The binder covered a largely helical surface of a tetratricopeptide repeat-containing protein from Enterobacterales, running from the target's N-terminal residues across several helices and their connecting loops. This surface mixed nonpolar side chains with polar and charged ones, and the binder, a 65-residue miniprotein, met it mainly through its first two helices. All structures and binding effects described here were computed, and none was measured.

Target sequence: MPGLNPLIISKINEANNLYKDGDIDGAVKSYITILDELDEAPGGRYKSTEARLIVMSLYKIYFSREDFLLAKKWAEEAFKFDVPERATSELINLGAAHLKLGEFNEAYECFLKAYEKGNQRAFREEDPVNRHGFNRHLRVI

Starting binder sequence: MPRSKLTNQEVDILLEYIEEGPPDSRAALDAVAEMMGIAPEDRSRLIDRLLEEYRRGNVDAVIED

The two are predicted to dock like this:
């Protein structure tokens, strides 16, 4: 993994503070600006841990605001990064966005892959609707 | 109340640095925890526990139920 850039860390923490203070649009604009800056770096954004964290934050923001099309977009963006083999969060996030959009087969496929990688760990602290939807689909089969 | 465990997502990210990062990666773990919004008063304790349980092969012990 490349080393972290202290200037980028500082910008991310400032954007996080905007979000905490209720300036959601300001936080999103700041995150996007940082991503554009990271695209100019050697290796582009997809080699940047900072960018991966920003993408996950954007997913969370749009999901919590019930903008599930944009939440799905950012959940899909997360798959462009080099993701450790054990990691399940990207699959849970994409599955949750699919579920909210009524895309049930796609959600099930995501949740099944997450379960195969992390078993019950993948669903710890997840929205009970995600776990319920996965379990219900299994029962029908 | 002091936070005792990490979310699965937080563990997924922090383990990336434990498993694939430079051998001396504690500063990176601290920075990643800060960027994820883990409160300052919880960071050292949660990272120390994650590292300890990782060395034991028992990461599930630090993930919130």
């Amino acid at each position: 993994m490349p080393g972290l850039n202290p200037l980028i860390i500082s910008k991310i923490n400032e954007a996080n503070n905007l979000y905490k203070d209720g300036d959601i649009d300001g936080a999103v604009k700041s995150y996007i600006t940082i991503l554009d800056e990271l695209d100019e770096a050697p290796g582009g954004r997809y080699k940047s841990t900072e960018a991966r964290l920003i993408v996950m934050s954007l997913y969370k923001i749009y999901f919590s605001r019930e903008d599930f099309l944009l939440a799905k977009k950012w959940a899909e963006e997360a798959f462009k990064f080099d993701v450790p083999e054990r990691a399940t969060s990207e699959l849970i996030n994409l599955g949750a966005a699919h579920l909210k959009l009524g895309e049930f087969n796609e959600a099930y496929e995501c949740f099944l892959k997450a379960y195969e990688k992390g078993n019950q760990r993948a669903f710890r602290e997840e929205d009970p609707v995600n776990r319920h939807g996965f379990n219900r689909h299994l029962r029908v089969i | 109340m002091p936070r005792s465990k990490l979310t699965n997502q937080e563990v997924d990210i922090l383990l990336e640095y434990i498993e694939e990062g430079p051998p001396d990666s504690r500063a990176a773990l601290d920075a990643v925890a800060e960027m994820m919004g883990i409160a300052p008063e919880d960071r050292s304790r949660l990272i120390d526990r994650l590292l300890e349980e990782y060395r034991r092969g028992n990461v599930d012990a630090v993930i919130e139920d």

Each step introduced one or more changes into the parent sequence, the best binder up to that point. Residues belong to the binder unless assigned to the target.

With p.Glu16Ile/p.Ala31Pro, predicted binding weakened sharply. No reliable model of the complex emerged. Glu16, in helix 1, had formed a salt bridge with target Arg52 and rested against target Met1 and Pro84, while Ala31, in helix 2, had only grazed the target. Isoleucine cannot pair with a charge and proline tends to disrupt helices, so either could have been responsible.

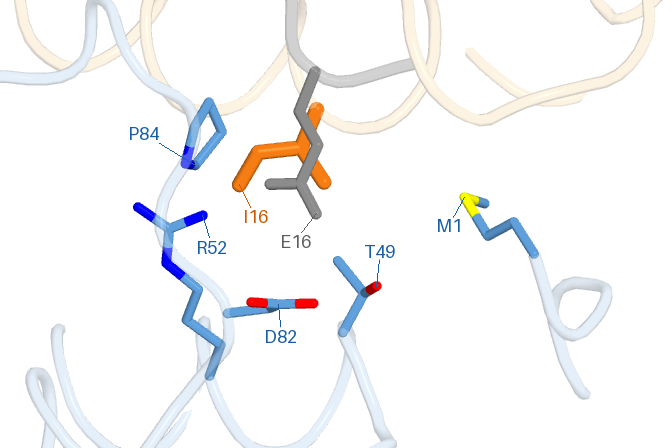
The p.Glu16Ile change near target Met1, Arg52 and Pro84, with the old side chain in gray, the new one in orange and target residues in blue. Here and below, any dashes link polar atoms that lie close in one sampled model; the text goes by what most predictions agree on, which may be fewer bonds.

Carrying p.Asn8Gln/p.Gln9Glu/p.Ile13Met, the binder was essentially unchanged in predicted binding, and the parent sequence was retained. In helix 1, Gln8 lost the hydrogen bonds of Asn8 to target Thr88 and Arg121, Glu9 turned a hydrogen bond with target Lys60 into a salt bridge, and Met13 extended its packing to target Arg52. The binder shifted, and Asp12 lost its salt bridge to target Arg121. Gains and losses may have cancelled.

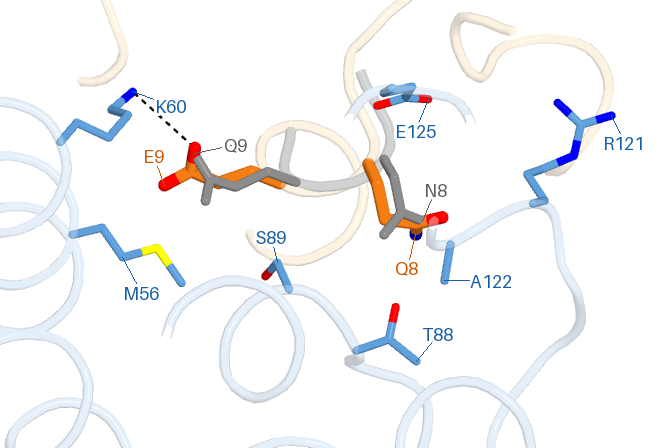
The p.Asn8Gln/p.Gln9Glu changes near target Lys60, Thr88 and Arg121.

The third step evaluated p.Asn8Trp/p.Met35Lys, which was predicted to bind far more weakly than the parent sequence. Its placement on the target was uncertain. Met35, in helix 2, had lain among target Leu4, Ile9, Ile12 and Leu53, a nonpolar setting that would probably suit a charged lysine poorly. Tryptophan also put a bulky ring where Asn8 had made hydrogen bonds, and the effects could not be separated.

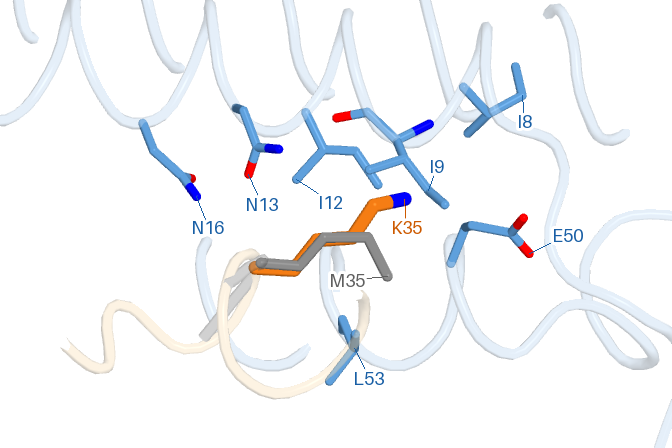
The p.Met35Lys change, overlaid on the parent pose, near target Ile9, Ile12 and Leu53.

Engineered into the parent sequence, p.Ile13Phe/p.Ala31Ser/p.Glu64Ala tightened predicted binding, and all three changes were carried forward. Phe13 kept the packing of isoleucine against target Leu53 and Met56 and also reached target Arg52, plausibly because its broad ring covered more surface. Ser31 remained peripheral, and Ala64, in the C-terminal tail, removed a negative charge beside target Glu125. Gln9 lost its hydrogen bond to target Lys60. This step alone could not assign the gain to one change.

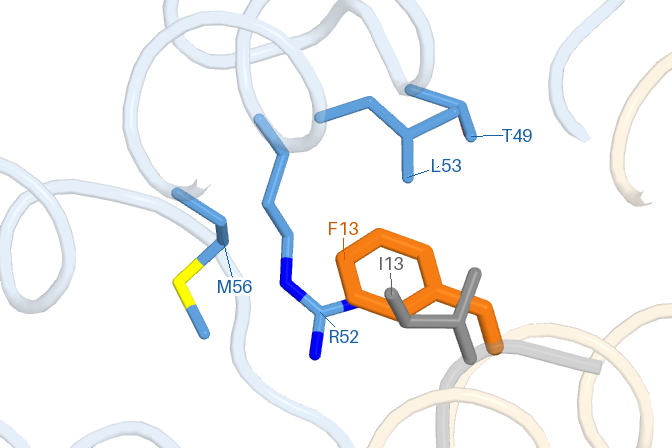
The p.Ile13Phe change among target Thr49, Arg52, Leu53 and Met56.

Carrying p.Phe13Trp/p.Pro22Glu, the binder was predicted to be much weaker than the parent sequence. It could not be placed with confidence. The larger tryptophan ring may have overfilled the space beside target Arg52, Leu53 and Met56. Alternatively, replacing Pro22, which only brushed target Met1, may have loosened the loop after helix 1.

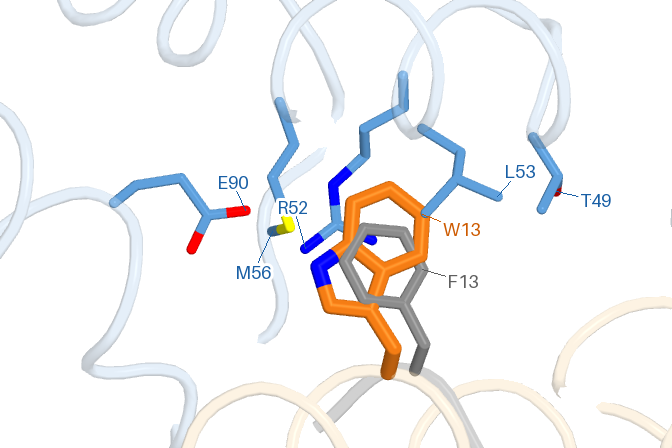
The p.Phe13Trp change near target Arg52, Leu53 and Met56.

The p.Asp12Glu variant brought neither gain nor loss in predicted binding and was not adopted. The longer acid in helix 1 kept the salt bridge to target Arg121 and the hydrogen bonding to target Thr88 and Ser89. It gave up a salt bridge to target Arg86, which paired with Glu19 instead. Either acid apparently suited this site.

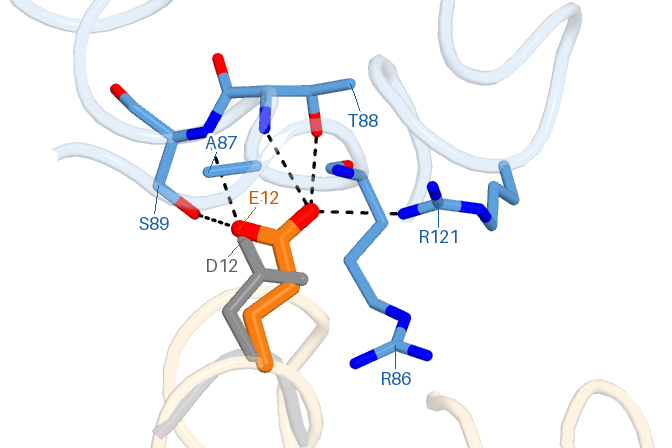
The p.Asp12Glu change near target Arg86, Thr88, Ser89 and Arg121.

With p.Ser4Asp/p.Arg55Lys, predicted binding improved, and the variant became the parent sequence. Neither position 4, in the N-terminal loop, nor position 55, in helix 3, held a steady contact with the target before or after. Elsewhere, Glu19 gained a salt bridge to target Arg86 and Ser31 settled against target Leu4, while Leu15 left target Arg86. Any benefit was presumably indirect.

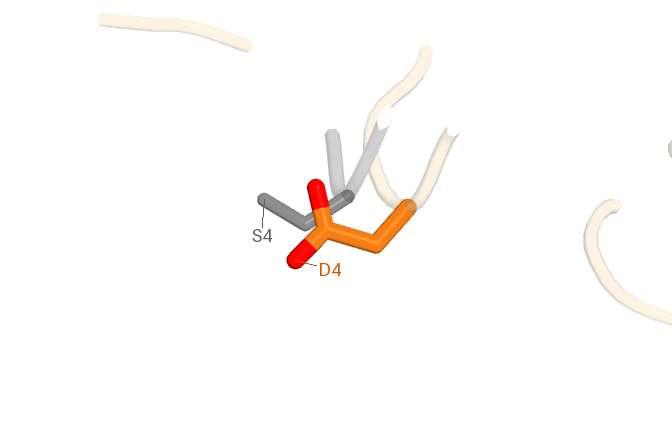
The p.Ser4Asp change, with no target residue close enough to be drawn.

Carrying p.Ala64Glu, the binder was improved in predicted binding, so this return to the starting residue was kept. Ala64 had rested on target Glu125, whereas Glu64 made no persistent contact. Glu19 gained packing against target Arg86, but Asp60 lost its contacts with target Arg121 and Arg124. These rearrangements did not clearly explain the gain, although the result suggested that alanine had not driven the earlier improvement.

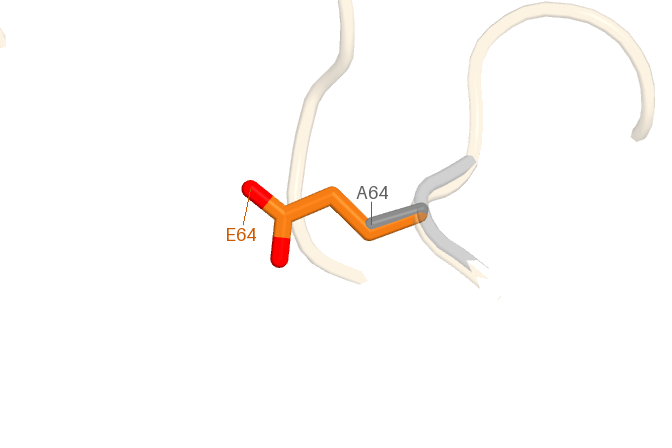
The p.Ala64Glu change, with the old binder overlaid on the new pose and no target residue near enough to be drawn.

The ninth step evaluated p.Tyr17Leu/p.Asp24Tyr/p.Ala28Pro, which was predicted to bind more weakly and was discarded. Tyr17, in helix 1, had hydrogen-bonded to the backbone of target Pro2 and packed against target Leu4; leucine, lacking the hydroxyl and ring, did neither. Pro28, in helix 2, lost the contact of alanine with target Met1, and loop position 24 stayed clear of the target. A looser hold on the target's N-terminus was a plausible cause.

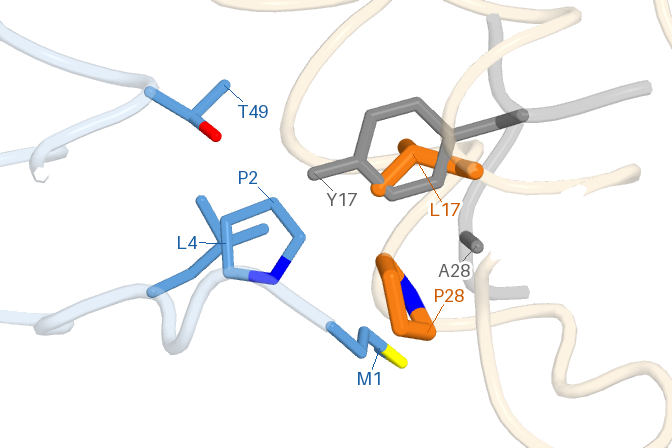
The p.Tyr17Leu/p.Ala28Pro changes near target Met1, Pro2 and Leu4.

Introduced into the parent sequence, p.Asn58Gln loosened predicted binding. Neither amide at this loop position touched the target consistently. The binder nevertheless shifted, with Asp60 forming a salt bridge to target Arg86 and Glu19 losing its packing there. The extra methylene may have altered the loop's shape, but no direct contact accounted for the loss.

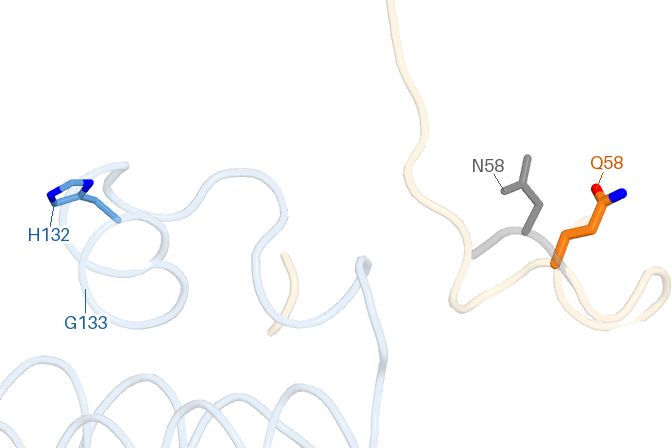
The p.Asn58Gln change near target His132 and Gly133.

Carrying p.Asn8Thr/p.Ala27Tyr, the binder was expected to be far weaker than the parent sequence. Asn8 had by then been hydrogen-bonded to target Thr88 and Ser89, whereas the branched threonine merely packed against the latter. Gln9 lost its backbone hydrogen bond to target Ser89, and Asp12 its salt bridge to target Arg121. Position 27, in helix 2, made no steady contact as either residue, which pointed to the disturbed polar network without isolating it.

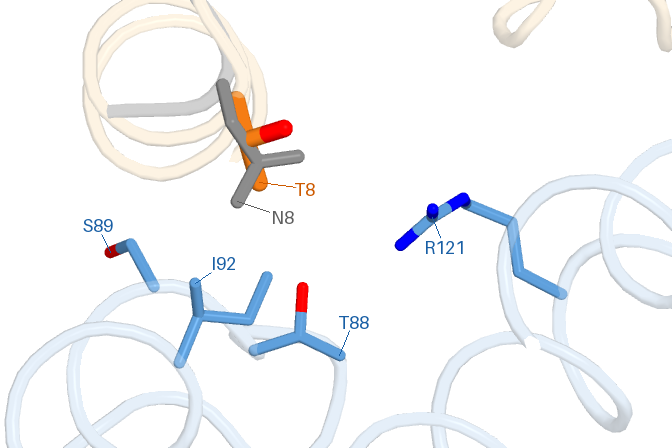
The p.Asn8Thr change near target Thr88, Ser89 and Arg121.

The p.Phe13Ile variant bound far worse in the prediction and was dropped. Phenylalanine had spanned target Thr49, Arg52, Leu53 and Met56, but isoleucine retained only target Leu53. The binder moved, and Asn8 and Gln9 lost their hydrogen bonds to target Ser89. This lone reversal established the value of Phe13 in the models, probably because its ring both filled the site and held helix 1 in register.

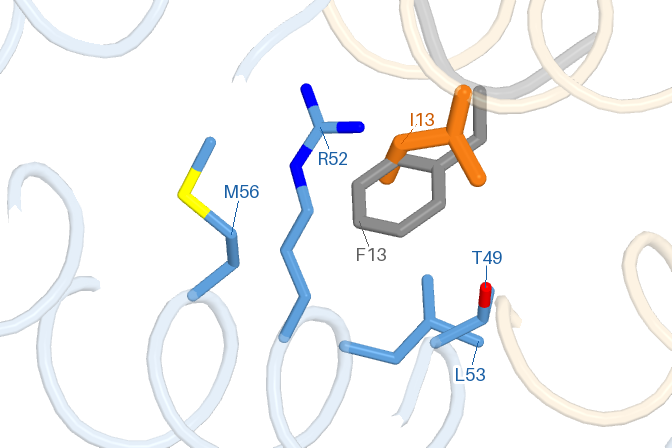
The p.Phe13Ile change among target Thr49, Arg52, Leu53 and Met56.

With p.Ala27Ser/p.Glu34Lys/p.Ile63Val, predicted binding held steady, and the parent sequence stayed in place. In helix 2, Lys34 packed against target Ile9 as glutamate had, although the backbone hydrogen bond to target Asn13 disappeared. Ser27 remained off the interface, and Val63 lost only a glancing contact with target Arg121 in the tail. The tolerated charge reversal suggested that position 34 contributed mainly through its aliphatic stem.

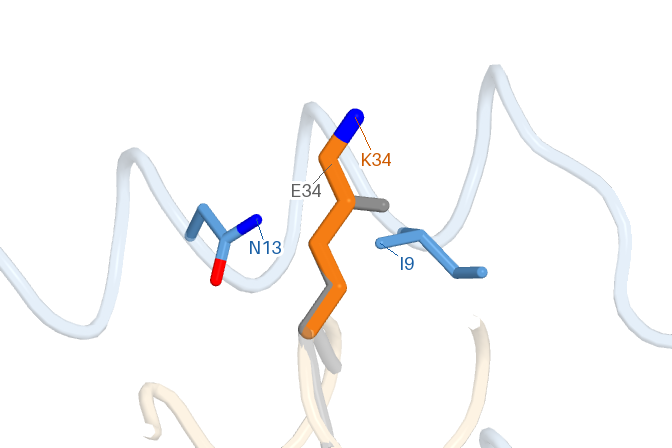
The p.Glu34Lys change near target Ile9 and Asn13.

Carrying p.Leu15Asn, the binder was severely impaired in predicted binding. No dependable bound arrangement was found. Leu15, in helix 1, had packed against target Arg121, whose long side chain offers a nonpolar stem. Asparagine is more polar and less favorable in helices, so it may have compromised both that contact and the binder's own fold.

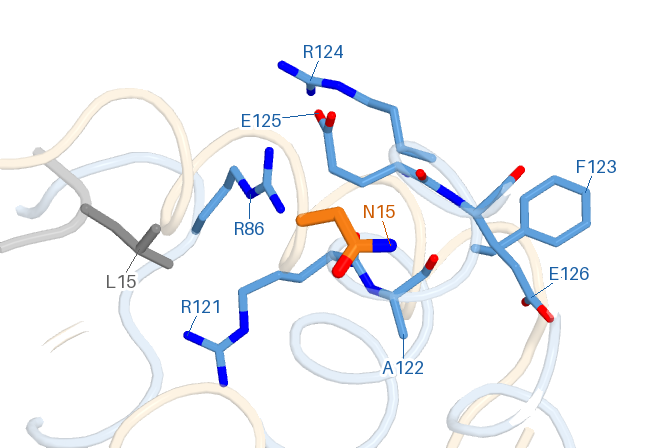
The p.Leu15Asn change, overlaid on the parent pose, near target Arg86 and Arg121.

The fifteenth step evaluated p.Asn8Ser/p.Asp60Asn, which was predicted to bind much more weakly than the parent sequence. The short serine only skimmed target Thr88 and Ser89, without the hydrogen bonds of asparagine. In the C-terminal loop, the uncharged Asn60 lost the salt bridge of Asp60 to target Arg136. Either loss could have contributed.

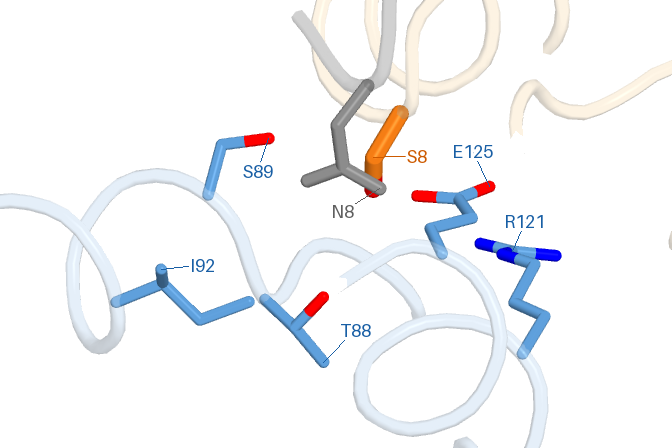
The p.Asn8Ser change near target Thr88, Ser89 and Arg121.

Placed in the parent sequence, p.Phe13His/p.Pro22Val greatly loosened predicted binding. His13 still touched target Arg52 and Leu53 but no longer packed on target Thr49 or Met56, and Val22 largely withdrew from target Met1. The binder shifted, and Asn8 and Gln9 again lost their hydrogen bonds to target Ser89. A smaller, more polar ring seemed a poor substitute for phenylalanine, though valine may have shared the blame.

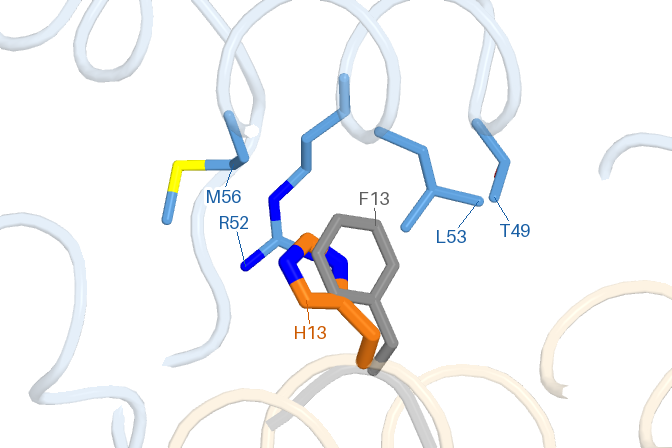
The p.Phe13His change among target Thr49, Arg52, Leu53 and Met56.

Carrying p.Glu16Asn/p.Glu34Arg, the binder was predicted to be far weaker than the parent sequence. Asn16 stayed against target Pro84 but lost the salt bridge to target Arg52, while Arg34 kept the packing on target Ile9. The binder changed position, breaking hydrogen bonds from Asn8, Gln9 and Asp12 to target Ser89. Since a positive charge at position 34 had been tolerated earlier, removal of the acid at position 16 was the likelier cause.

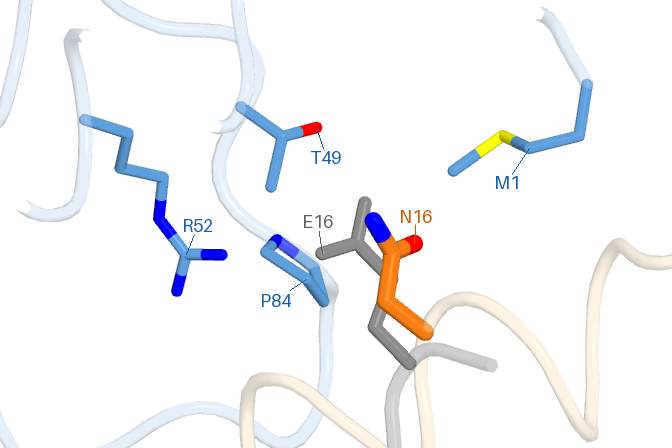
The p.Glu16Asn change near target Met1, Arg52 and Pro84.

The p.Gly37Trp/p.Asp60Glu variant was computed to bind far worse and was set aside. Trp37, in the loop after helix 2, made new contacts with target Asn16, Tyr19 and Lys20, where glycine had hardly reached the target. Glu60 moved its salt bridge from target Arg136 to target Arg121. Meanwhile Gln9 lost its backbone hydrogen bond to target Ser89, and Met35 its packing on target Glu50. The added contacts apparently did not compensate, and the loop may have needed the flexibility of glycine.

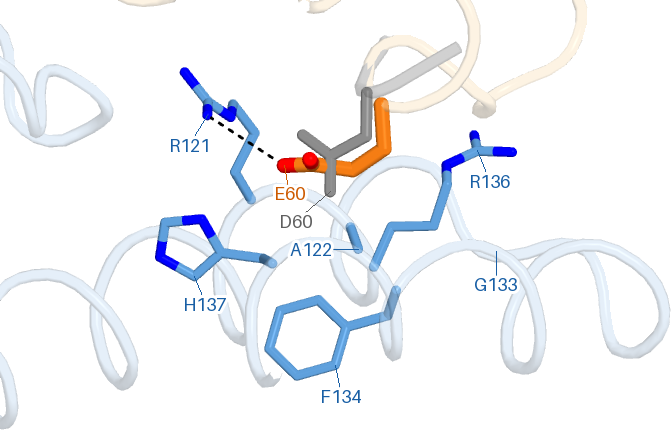
The p.Asp60Glu change near target Arg121 and Arg136.

With p.Glu16Lys/p.Tyr17Ser/p.Lys55Asn, predicted binding weakened. Lys16 exchanged the salt bridge to target Arg52 for one to target Asp82, Ser17 lost the hold of tyrosine on target Pro2 and Leu4, and Asn55 gave up a marginal contact with target Glu125. The binder shifted, bringing Glu20 near the like charge of target Asp82. The new salt bridge may have softened the loss, which was smaller than in the other steps that replaced Glu16.

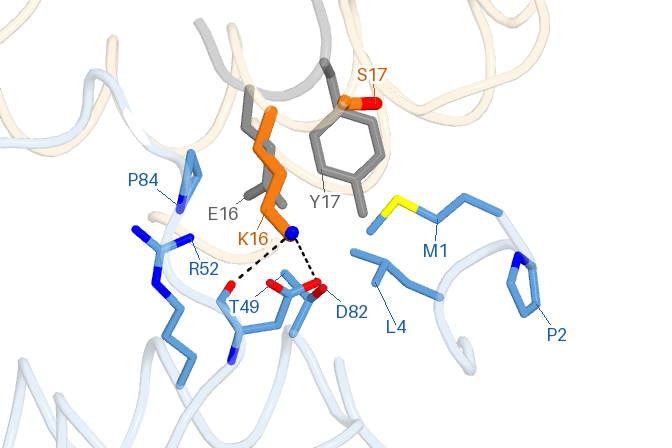
The p.Glu16Lys/p.Tyr17Ser changes near target Pro2, Leu4, Arg52 and Asp82.

The best design overall was the one reached at the eighth step, which differed from the start by p.Ser4Asp/p.Ile13Phe/p.Ala31Ser/p.Arg55Lys. It was predicted to bind far better than the starting binder, and its interface was modelled with confidence.

Final binder sequence: MPRDKLTNQEVDFLLEYIEEGPPDSRAALDSVAEMMGIAPEDRSRLIDRLLEEYKRGNVDAVIED

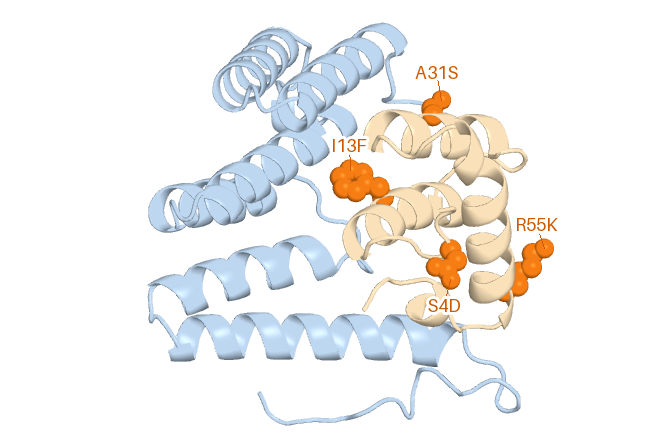
The final complex, with the target in pale blue, the binder in pale orange and the side chains that differ from the start as orange spheres.

The predictions favored an interface carried by helix 1, with phenylalanine at position 13 against target Thr49, Arg52, Leu53 and Met56, and leucine at position 15 against target Arg121. Single changes supported both. Around them, the models favored acids facing the target's arginines: aspartate or glutamate at position 12 for target Arg121, Glu16 for target Arg52, Glu19 for target Arg86 and Asp60 for target Arg136. They also favored Asn8 beside target Thr88 and Ser89, Tyr17 on the target's N-terminus, and the nonpolar Met35 within the patch around target Leu4, Ile9, Ile12 and Leu53. These further preferences, apart from position 12, rested on modelled contacts or combined changes. Glutamine at position 8 was tolerated in one combination, as was lysine at position 34.

The predictions argued against isoleucine at position 13, asparagine at position 15 and glutamine at position 58. Less directly, they disfavored tryptophan or histidine at position 13, small or very bulky residues at position 8, loss of the acid at position 16, a charge at position 35, proline within helix 2 and bulk at position 37. Overall, they favored a well-fitted nonpolar center flanked by complementary charges, with helix 1 kept seated against target Thr88 and Ser89.